# Tuning an antibody Fv against ribonuclease P protein

The target was the ribonuclease P protein component from Nitrospinota.

Target sequence: MPDQSFRKHERLLHRPQFKKIMAEGRKQRVEDLCTLFYLPNGLGHHRLGIIASRKIGNAVARNRAKRKIREVFRHHKQAGPAGMDVVVVSGRNLVPLPCTKLESKLSKPLRRMK

Starting Fv, numbered sequentially along each chain: VH: QVQLQESGPGLVKPSETLSLTCTVSGFPVRANAWHWVRQAPGKGLEWLGVIQGTSWTYYNTPFTSRLTISVDTSKNQFSLKLSSVTAADTAVYYCARLNVINGTHWGQGTLVTVSS VL: EIVLTQSPDFQSVTPKEKVTITCRASQSVGENLHWYQQKPDQSPKLLIKHASELVSGIPSRFSGSGSGTDFTLTINSLEAEDAATYYCQQTFLLPLTFGQGTKLEIK

Modelled complex:
Amino acid sequence: MPDQSFRKHERLLHRPQFKKIMAEGRKQRVEDLCTLFYLPNGLGHHRLGIIASRKIGNAVARNRAKRKIREVFRHHKQAGPAGMDVVVVSGRNLVPLPCTKLESKLSKPLRRMK
Amino acid sequence: QVQLQESGPGLVKPSETLSLTCTVSGFPVRANAWHWVRQAPGKGLEWLGVIQGTSWTYYNTPFTSRLTISVDTSKNQFSLKLSSVTAADTAVYYCARLNVINGTHWGQGTLVTVSS
Amino acid sequence: EIVLTQSPDFQSVTPKEKVTITCRASQSVGENLHWYQQKPDQSPKLLIKHASELVSGIPSRFSGSGSGTDFTLTINSLEAEDAATYYCQQTFLLPLTFGQGTKLEIK
Repeated sequence: MPDQSFRKHERLLHRPQFKKIMAEGRKQRVEDLCTLFYLPNGLGHHRLGIIASRKIGNAVARNRAKRKIREVFRHHKQAGPAGMDVVVVSGRNLVPLPCTKLESKLSKPLRRMK
Repeated sequence: QVQLQESGPGLVKPSETLSLTCTVSGFPVRANAWHWVRQAPGKGLEWLGVIQGTSWTYYNTPFTSRLTISVDTSKNQFSLKLSSVTAADTAVYYCARLNVINGTHWGQGTLVTVSS
Repeated sequence: EIVLTQSPDFQSVTPKEKVTITCRASQSVGENLHWYQQKPDQSPKLLIKHASELVSGIPSRFSGSGSGTDFTLTINSLEAEDAATYYCQQTFLLPLTFGQGTKLEIK
């Protein structure tokens, strides 16, 4: 499963990783859709973590938000400087947004990470 | 395809600055993350630090006051300066790309001896 | 800082026998643990990435297992060319760290 294995090793899944990025990284709001936290990782490839709390909806809504964010990230693996750890905190208004619209909103922020 | 080669003086006097350069071929230095790792004779690998892009650096804790890593994009090189050296800094120094997803690449290493 | 502790430090091994080397992390690193081989006067060479993925071109007698804090490198039937020092390395968090190394010699 090359695609799943690749996504697995490009994910941030552990609390210590999230804590470090959110404490030490740069913060960028993207309208009322989400907030990006990002920090260089020294690895030459991006890693993605997603926070979708219960305040944005039920489990179905949270999973939908996560899937859309992952899909956008997959299309922008080479965006910006290589080797960023990125945490995306989803807002409520991201949930109903079509994936193509979300992508148009995130493409420039992802390319411009520093 | 990607190749790294260390260069610099093999002998440095105590209290002076150790200075090494890594020449990168096959990939733009500004587009990745580049590491320095050293190995004292008969000892293990010690990670020194990284530069990502042109200016973002992270140094291992014991070296934060003495280590500078920098990039020269025009020559496609990155460099290490380690100030105030002692005999304990005698080691083989490697430059490396440590991207396990896209591949790891190491220079051949260069021995730097700190001696009077 | 995540400390990686290998065991044993040194092992003298008969050809064709199975060799097991362990690496214990001071905190969970998930699967962000990699194994390198270093022969005398050579640069380190990546063998296993992400705990268990064999790197292309590496002989199948090498394998890795584990996640979290406890990891194992196995050489299923040792060959003379496997005499080397082996290091684990984590990419979970900066600073990157290596284990202290395990030296294998042939009896």

All structures and binding effects described here were predicted; none were measured.

## CDR-H3 and the light-chain loops

In the heavy-chain N99Q/light-chain E53D mutant, the predicted hold on the target was about the same as in the starting design, which remained the reference. Q99 kept the hydrogen bond to the backbone of target G44 and also reached L43. The shorter D53 lost the hydrogen bond to target H9. Either both differences mattered little or they offset each other.

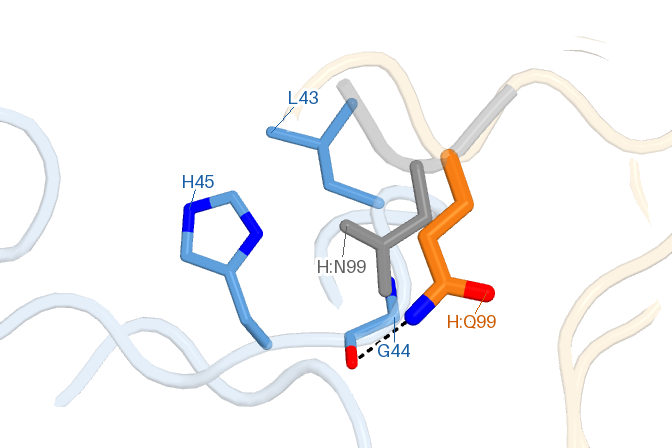
Heavy-chain N99Q beside target L43, G44 and H45, with the old side chain gray, the new one orange and the target blue. In every panel, a dashed line is a polar contact in that particular model; the description keeps to bonds found in a majority of the models.

Heavy-chain I101V/light-chain L96I probably made no real difference to binding. V101 still rested against target H45, while I96 only grazed target L43, where leucine had packed. These modest changes of hydrophobic shape seemed tolerable, but neither was kept.

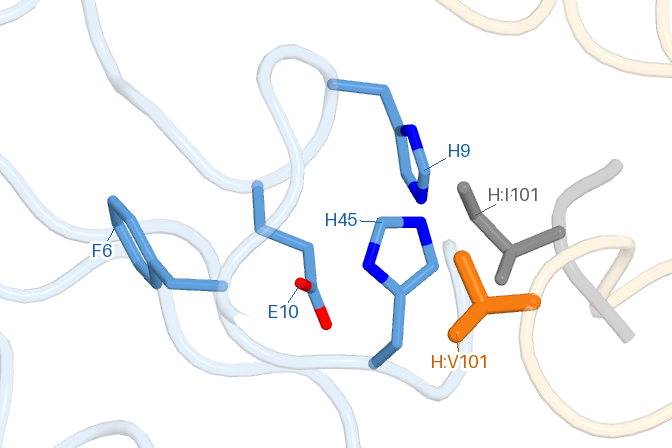
Heavy-chain I101V with target F6, H9, E10 and H45.

## Around the target's G42 loop

Predicted binding after heavy-chain A33R/light-chain N32Q was far worse than that of the reference. A33 had sat against target G42, and N32 had just brushed target Q17 and R47. The mutant could not be placed reliably, so its contacts were unknown. Arginine may have been too bulky for a spot where a methyl group met the target's backbone, although Q32 could also have contributed.

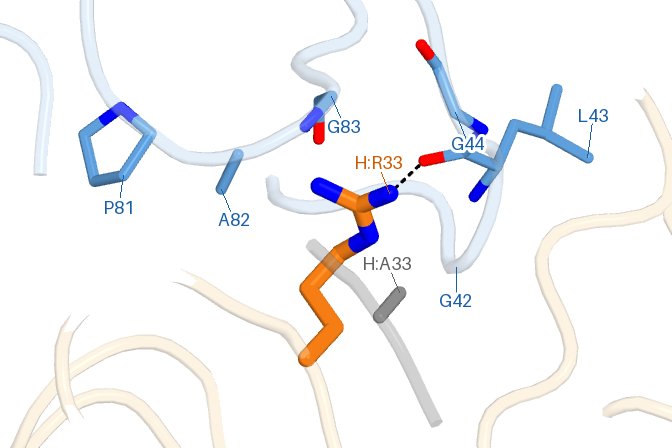
Heavy-chain A33R near target G42, L43, G44, A82 and G83.

With heavy-chain Q52I/N99D installed, the Fv was predicted to be a superior binder, and it became the reference. I52 packed against target P40 and G42 but gave up glutamine's hydrogen bonds to the backbone of G42, A82 and G83. D99 lay against target L43 and G44 and exchanged the G44 backbone bond for a hydrogen bond to H45. Heavy-chain H35 and I101 also gained packing against target G42 and H9, respectively. A carboxylate plausibly suited this basic target, but the two mutations' contributions could not be separated.

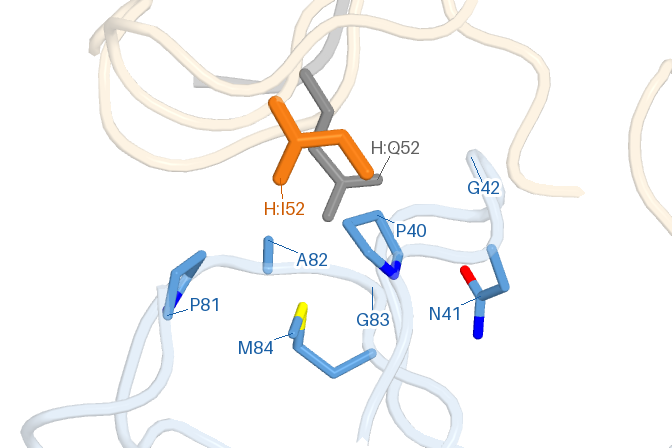
Heavy-chain Q52I among target P40, G42, A82 and G83.

## CDR-L3, CDR-H3 and their neighbors

In the light-chain F92Y/L94W mutant, the modelled grip was weaker than the reference's. Y92 added hydrogen bonds to target H14 and Q17 but no longer packed against P16, and W94 added a bond to the backbone of target P40. The Fv shifted, however, separating heavy-chain H35 from target G42 and heavy-chain D99 from target L43. The larger rings apparently made their new bonds at the expense of the overall fit.

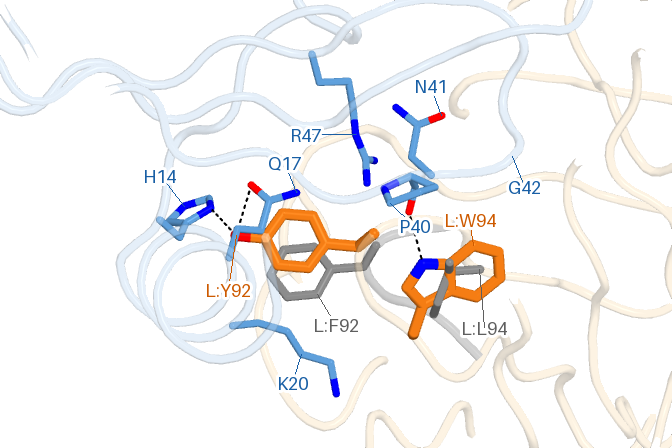
Light-chain F92Y/L94W with target H14, Q17, K20, P40 and R47.

Heavy-chain I101S/light-chain G30Q was predicted to impair binding severely. I101 had nestled among target F6, H9 and H45, whereas serine hardly reached the histidines. Hydrogen bonds from heavy-chain D99 to target H45 and from light-chain E53 to target H9 disappeared too. Q30 gained packing and a hydrogen bond at target H14, but this seemed poor compensation for uncovering an aromatic patch.

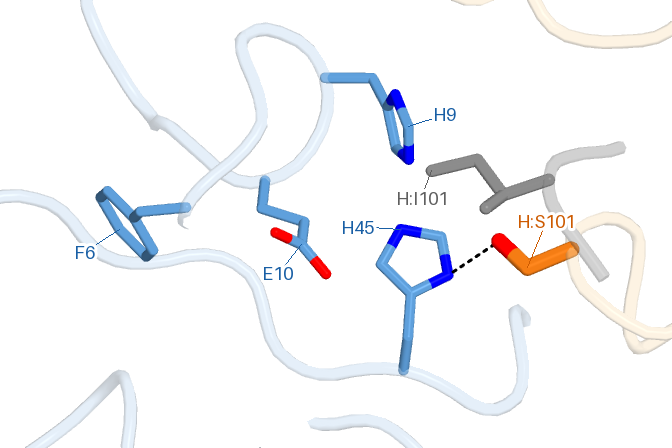
Heavy-chain I101S facing target F6, H9, E10 and H45.

Computed binding after heavy-chain D99N/light-chain L94D fell far below that of the reference, and no dependable complex emerged. D99 had bonded to target H45, while L94 had leaned on target N41 and bonded to K20 through its own backbone. Removing a charge at the first site, adding one at the second, or both could have been responsible.

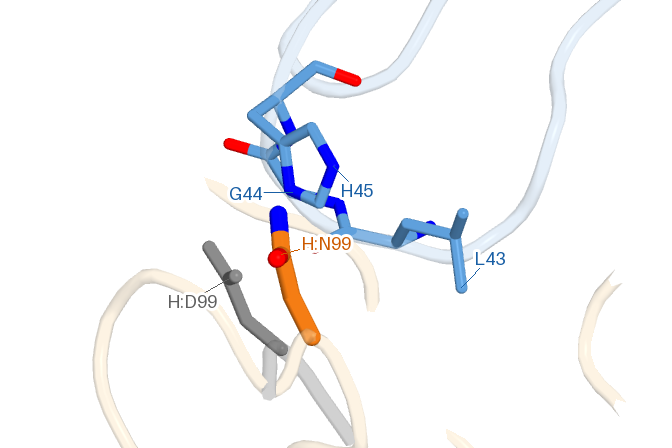
Heavy-chain D99N laid onto the reference pose, with target L43, G44 and H45.

With light-chain F92E/L93R, the Fv was expected to be a far inferior binder. F92 had covered target H14, P16 and Q17, and L93 had packed against target Q17 and K20. The new pose was too uncertain to interpret. Charged side chains were presumably poor substitutes for that hydrophobic surface, and arginine may also have been repelled by target K20.

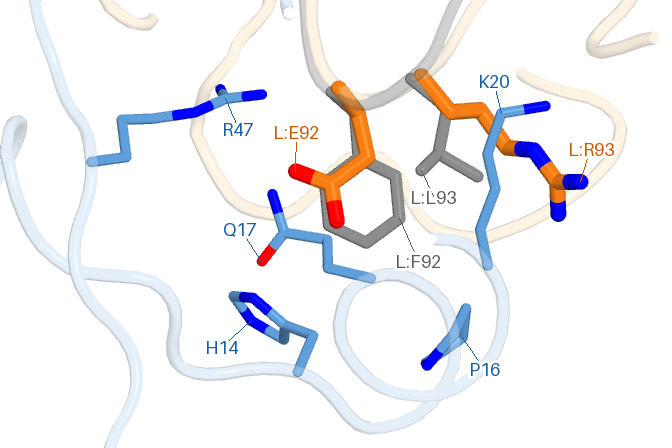
Light-chain F92E/L93R laid onto the reference pose, with target H14, P16, Q17, K20 and R47.

## Contacts with target G42, H9 and H45

In the heavy-chain H35L/light-chain H50S mutant, the predicted hold was much weaker. Heavy-chain H35 had hydrogen-bonded to the backbone of target G42, which a leucine side chain cannot do. Light-chain H50 had packed against target H9, and serine offered much less surface. Without a trustworthy model of the complex, either loss remained a possible cause.

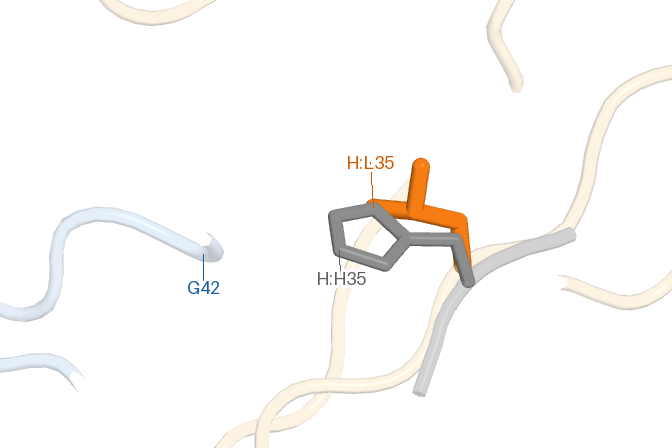
Heavy-chain H35L laid onto the reference pose beside target G42.

Heavy-chain D99R/I101L probably impaired binding, according to the prediction. L101 touched the same target residues as isoleucine had. R99 still lay along target L43 and G44, but bonded to the G44 backbone instead of H45. That made the charge reversal the likelier culprit, although leucine's different shape could not be cleared.

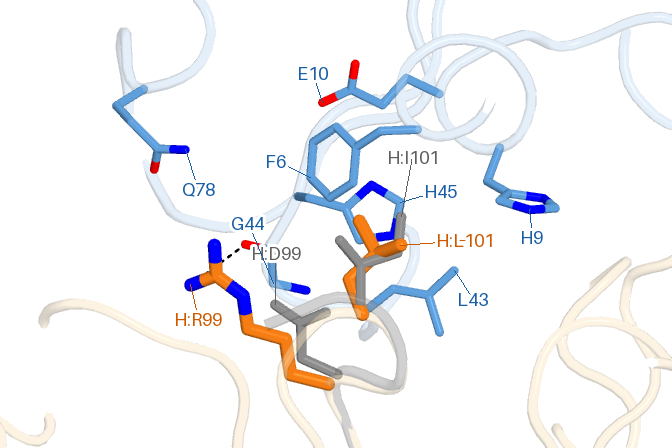
Heavy-chain D99R/I101L with target F6, H9, L43, G44 and H45.

## The CDR-L3 patch

Modelled binding after light-chain F92D/L93R was far poorer than the reference's. The Fv adopted a different pose, in which both residues left the area around target Q17 and contacted H9. The backbone of D92 bonded to target H45 in place of Q17 and R47. As with F92E/L93R, this suggested that the hydrophobic pair helped seat the loop.

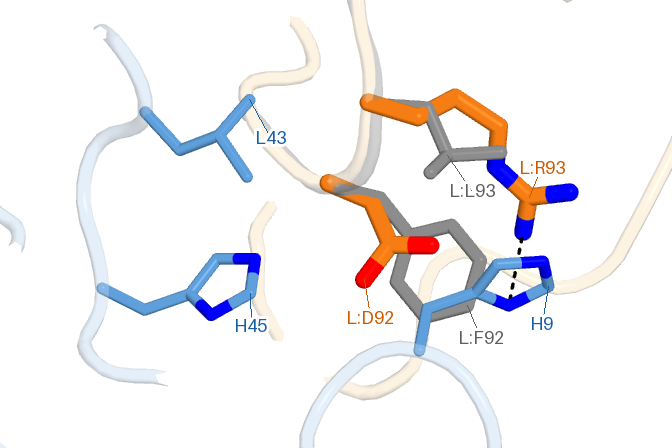
Light-chain F92D/L93R with the old binder laid onto the new pose, near target H9, L43 and H45.

With light-chain F92Y/L94F in place, the Fv was predicted to be a much poorer binder. No reliable pose showed what became of the old packing around target H14, P16, Q17 and N41. Tyrosine at 92 had again fared badly alongside an aromatic at 94. Crowding was a reasonable guess, but neither position was changed alone.

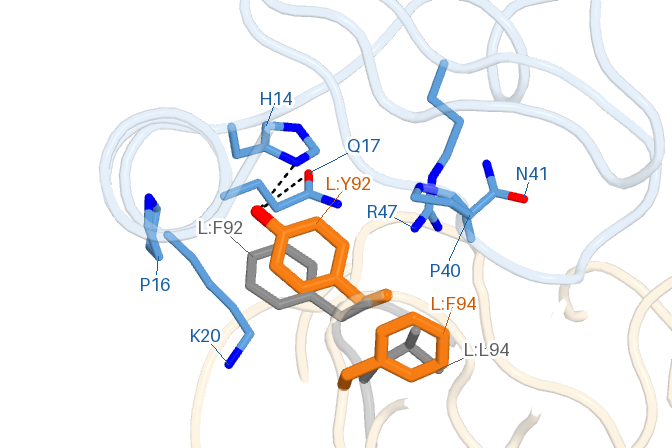
Light-chain F92Y/L94F with target H14, P16, Q17, K20 and N41.

## The CDR-L2 edge

In the light-chain H50F/E53L mutant, the computed hold was essentially unchanged, and the reference was retained. F50 packed against target H9 as histidine had. L53 gave up hydrogen bonds to target S5 and H9, and heavy-chain I101 lost its H9 contact. Together with the earlier E53D mutant, this suggested that the bonds from position 53 were dispensable.

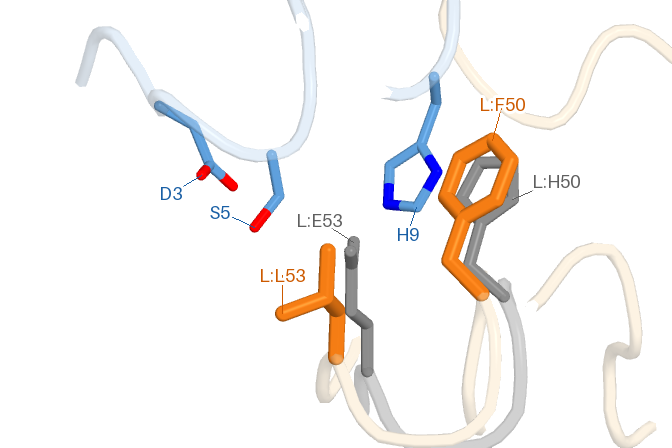
Light-chain H50F/E53L beside target D3, S5 and H9.

## From target P40 to R47

Heavy-chain D99F/light-chain F92N was expected to weaken binding sharply. F99 kept the packing against target L43 and G44 but could not hydrogen-bond to H45. N92 retained its backbone bonds and added a side-chain bond to target Q17, yet lost the ring's packing. The pose shifted, and light-chain L94 came away from target K20 and N41. Each site may have needed the kind of chemistry it had just lost.

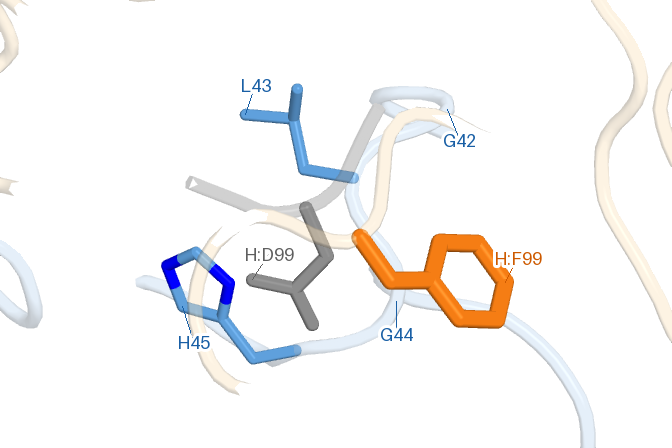
Heavy-chain D99F against target G42, L43, G44 and H45.

Predicted binding after heavy-chain I52Q/light-chain N32D was better than that of the reference, and both mutations were kept. Restoring Q52 brought back the hydrogen bonds to the backbone of target G42, A82 and G83. D32 formed a salt bridge with target R47, which asparagine had scarcely touched. Together these gains apparently outweighed the lost contacts of heavy-chain H35 with target G42 (packing only), light-chain F92 with target P16, and light-chain L94 with target K20.

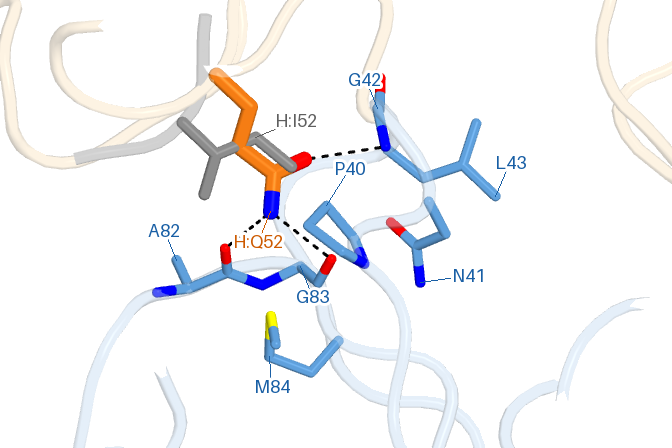
Heavy-chain I52Q among target P40, G42, A82 and G83.

## The whole interface

That last mutant was the best overall, with far better predicted binding than the start, from which it differed only by heavy-chain N99D/light-chain N32D.

Final sequence: VH: QVQLQESGPGLVKPSETLSLTCTVSGFPVRANAWHWVRQAPGKGLEWLGVIQGTSWTYYNTPFTSRLTISVDTSKNQFSLKLSSVTAADTAVYYCARLDVINGTHWGQGTLVTVSS VL: EIVLTQSPDFQSVTPKEKVTITCRASQSVGEDLHWYQQKPDQSPKLLIKHASELVSGIPSRFSGSGSGTDFTLTINSLEAEDAATYYCQQTFLLPLTFGQGTKLEIK

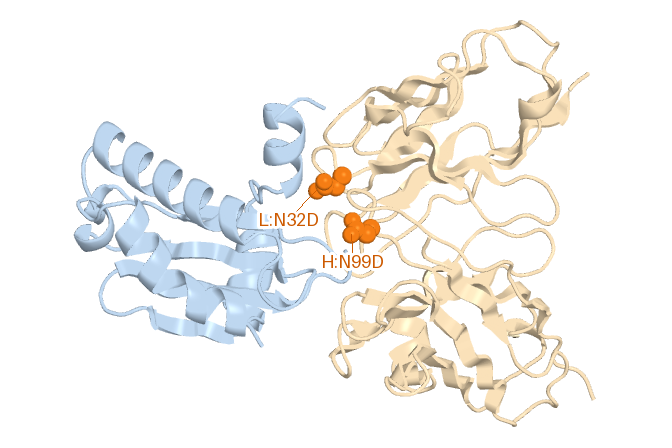
The final complex, with the target pale blue, the binder pale orange and the side chains that differ from the start as orange spheres.

The predictions favored well-placed carboxylates: heavy-chain D99 at target H45 and light-chain D32 at target R47. Around target G42, they favored a small heavy-chain A33, with heavy-chain H35 and Q52 bonding to the target's backbone, although isoleucine at 52 also appeared in an improved mutant. Hydrophobic packing came from heavy-chain I101 against target F6 and H45, where valine seemed acceptable, and from light-chain F92 and L93 around target Q17. The CDR-L2 edge looked more forgiving, at least with a ring kept at light-chain position 50.

Because the mutations came in pairs, the cautions were inferences. The predictions disfavored bulk at heavy-chain 33, leucine at 35, arginine or phenylalanine at 99, and serine at 101. In the light chain, they disfavored charges at 92 to 94, a small polar residue at 92, and tyrosine at 92 combined with an aromatic at 94. Extra hydrogen bonds did not rescue mutants that disturbed how the Fv sat on the target.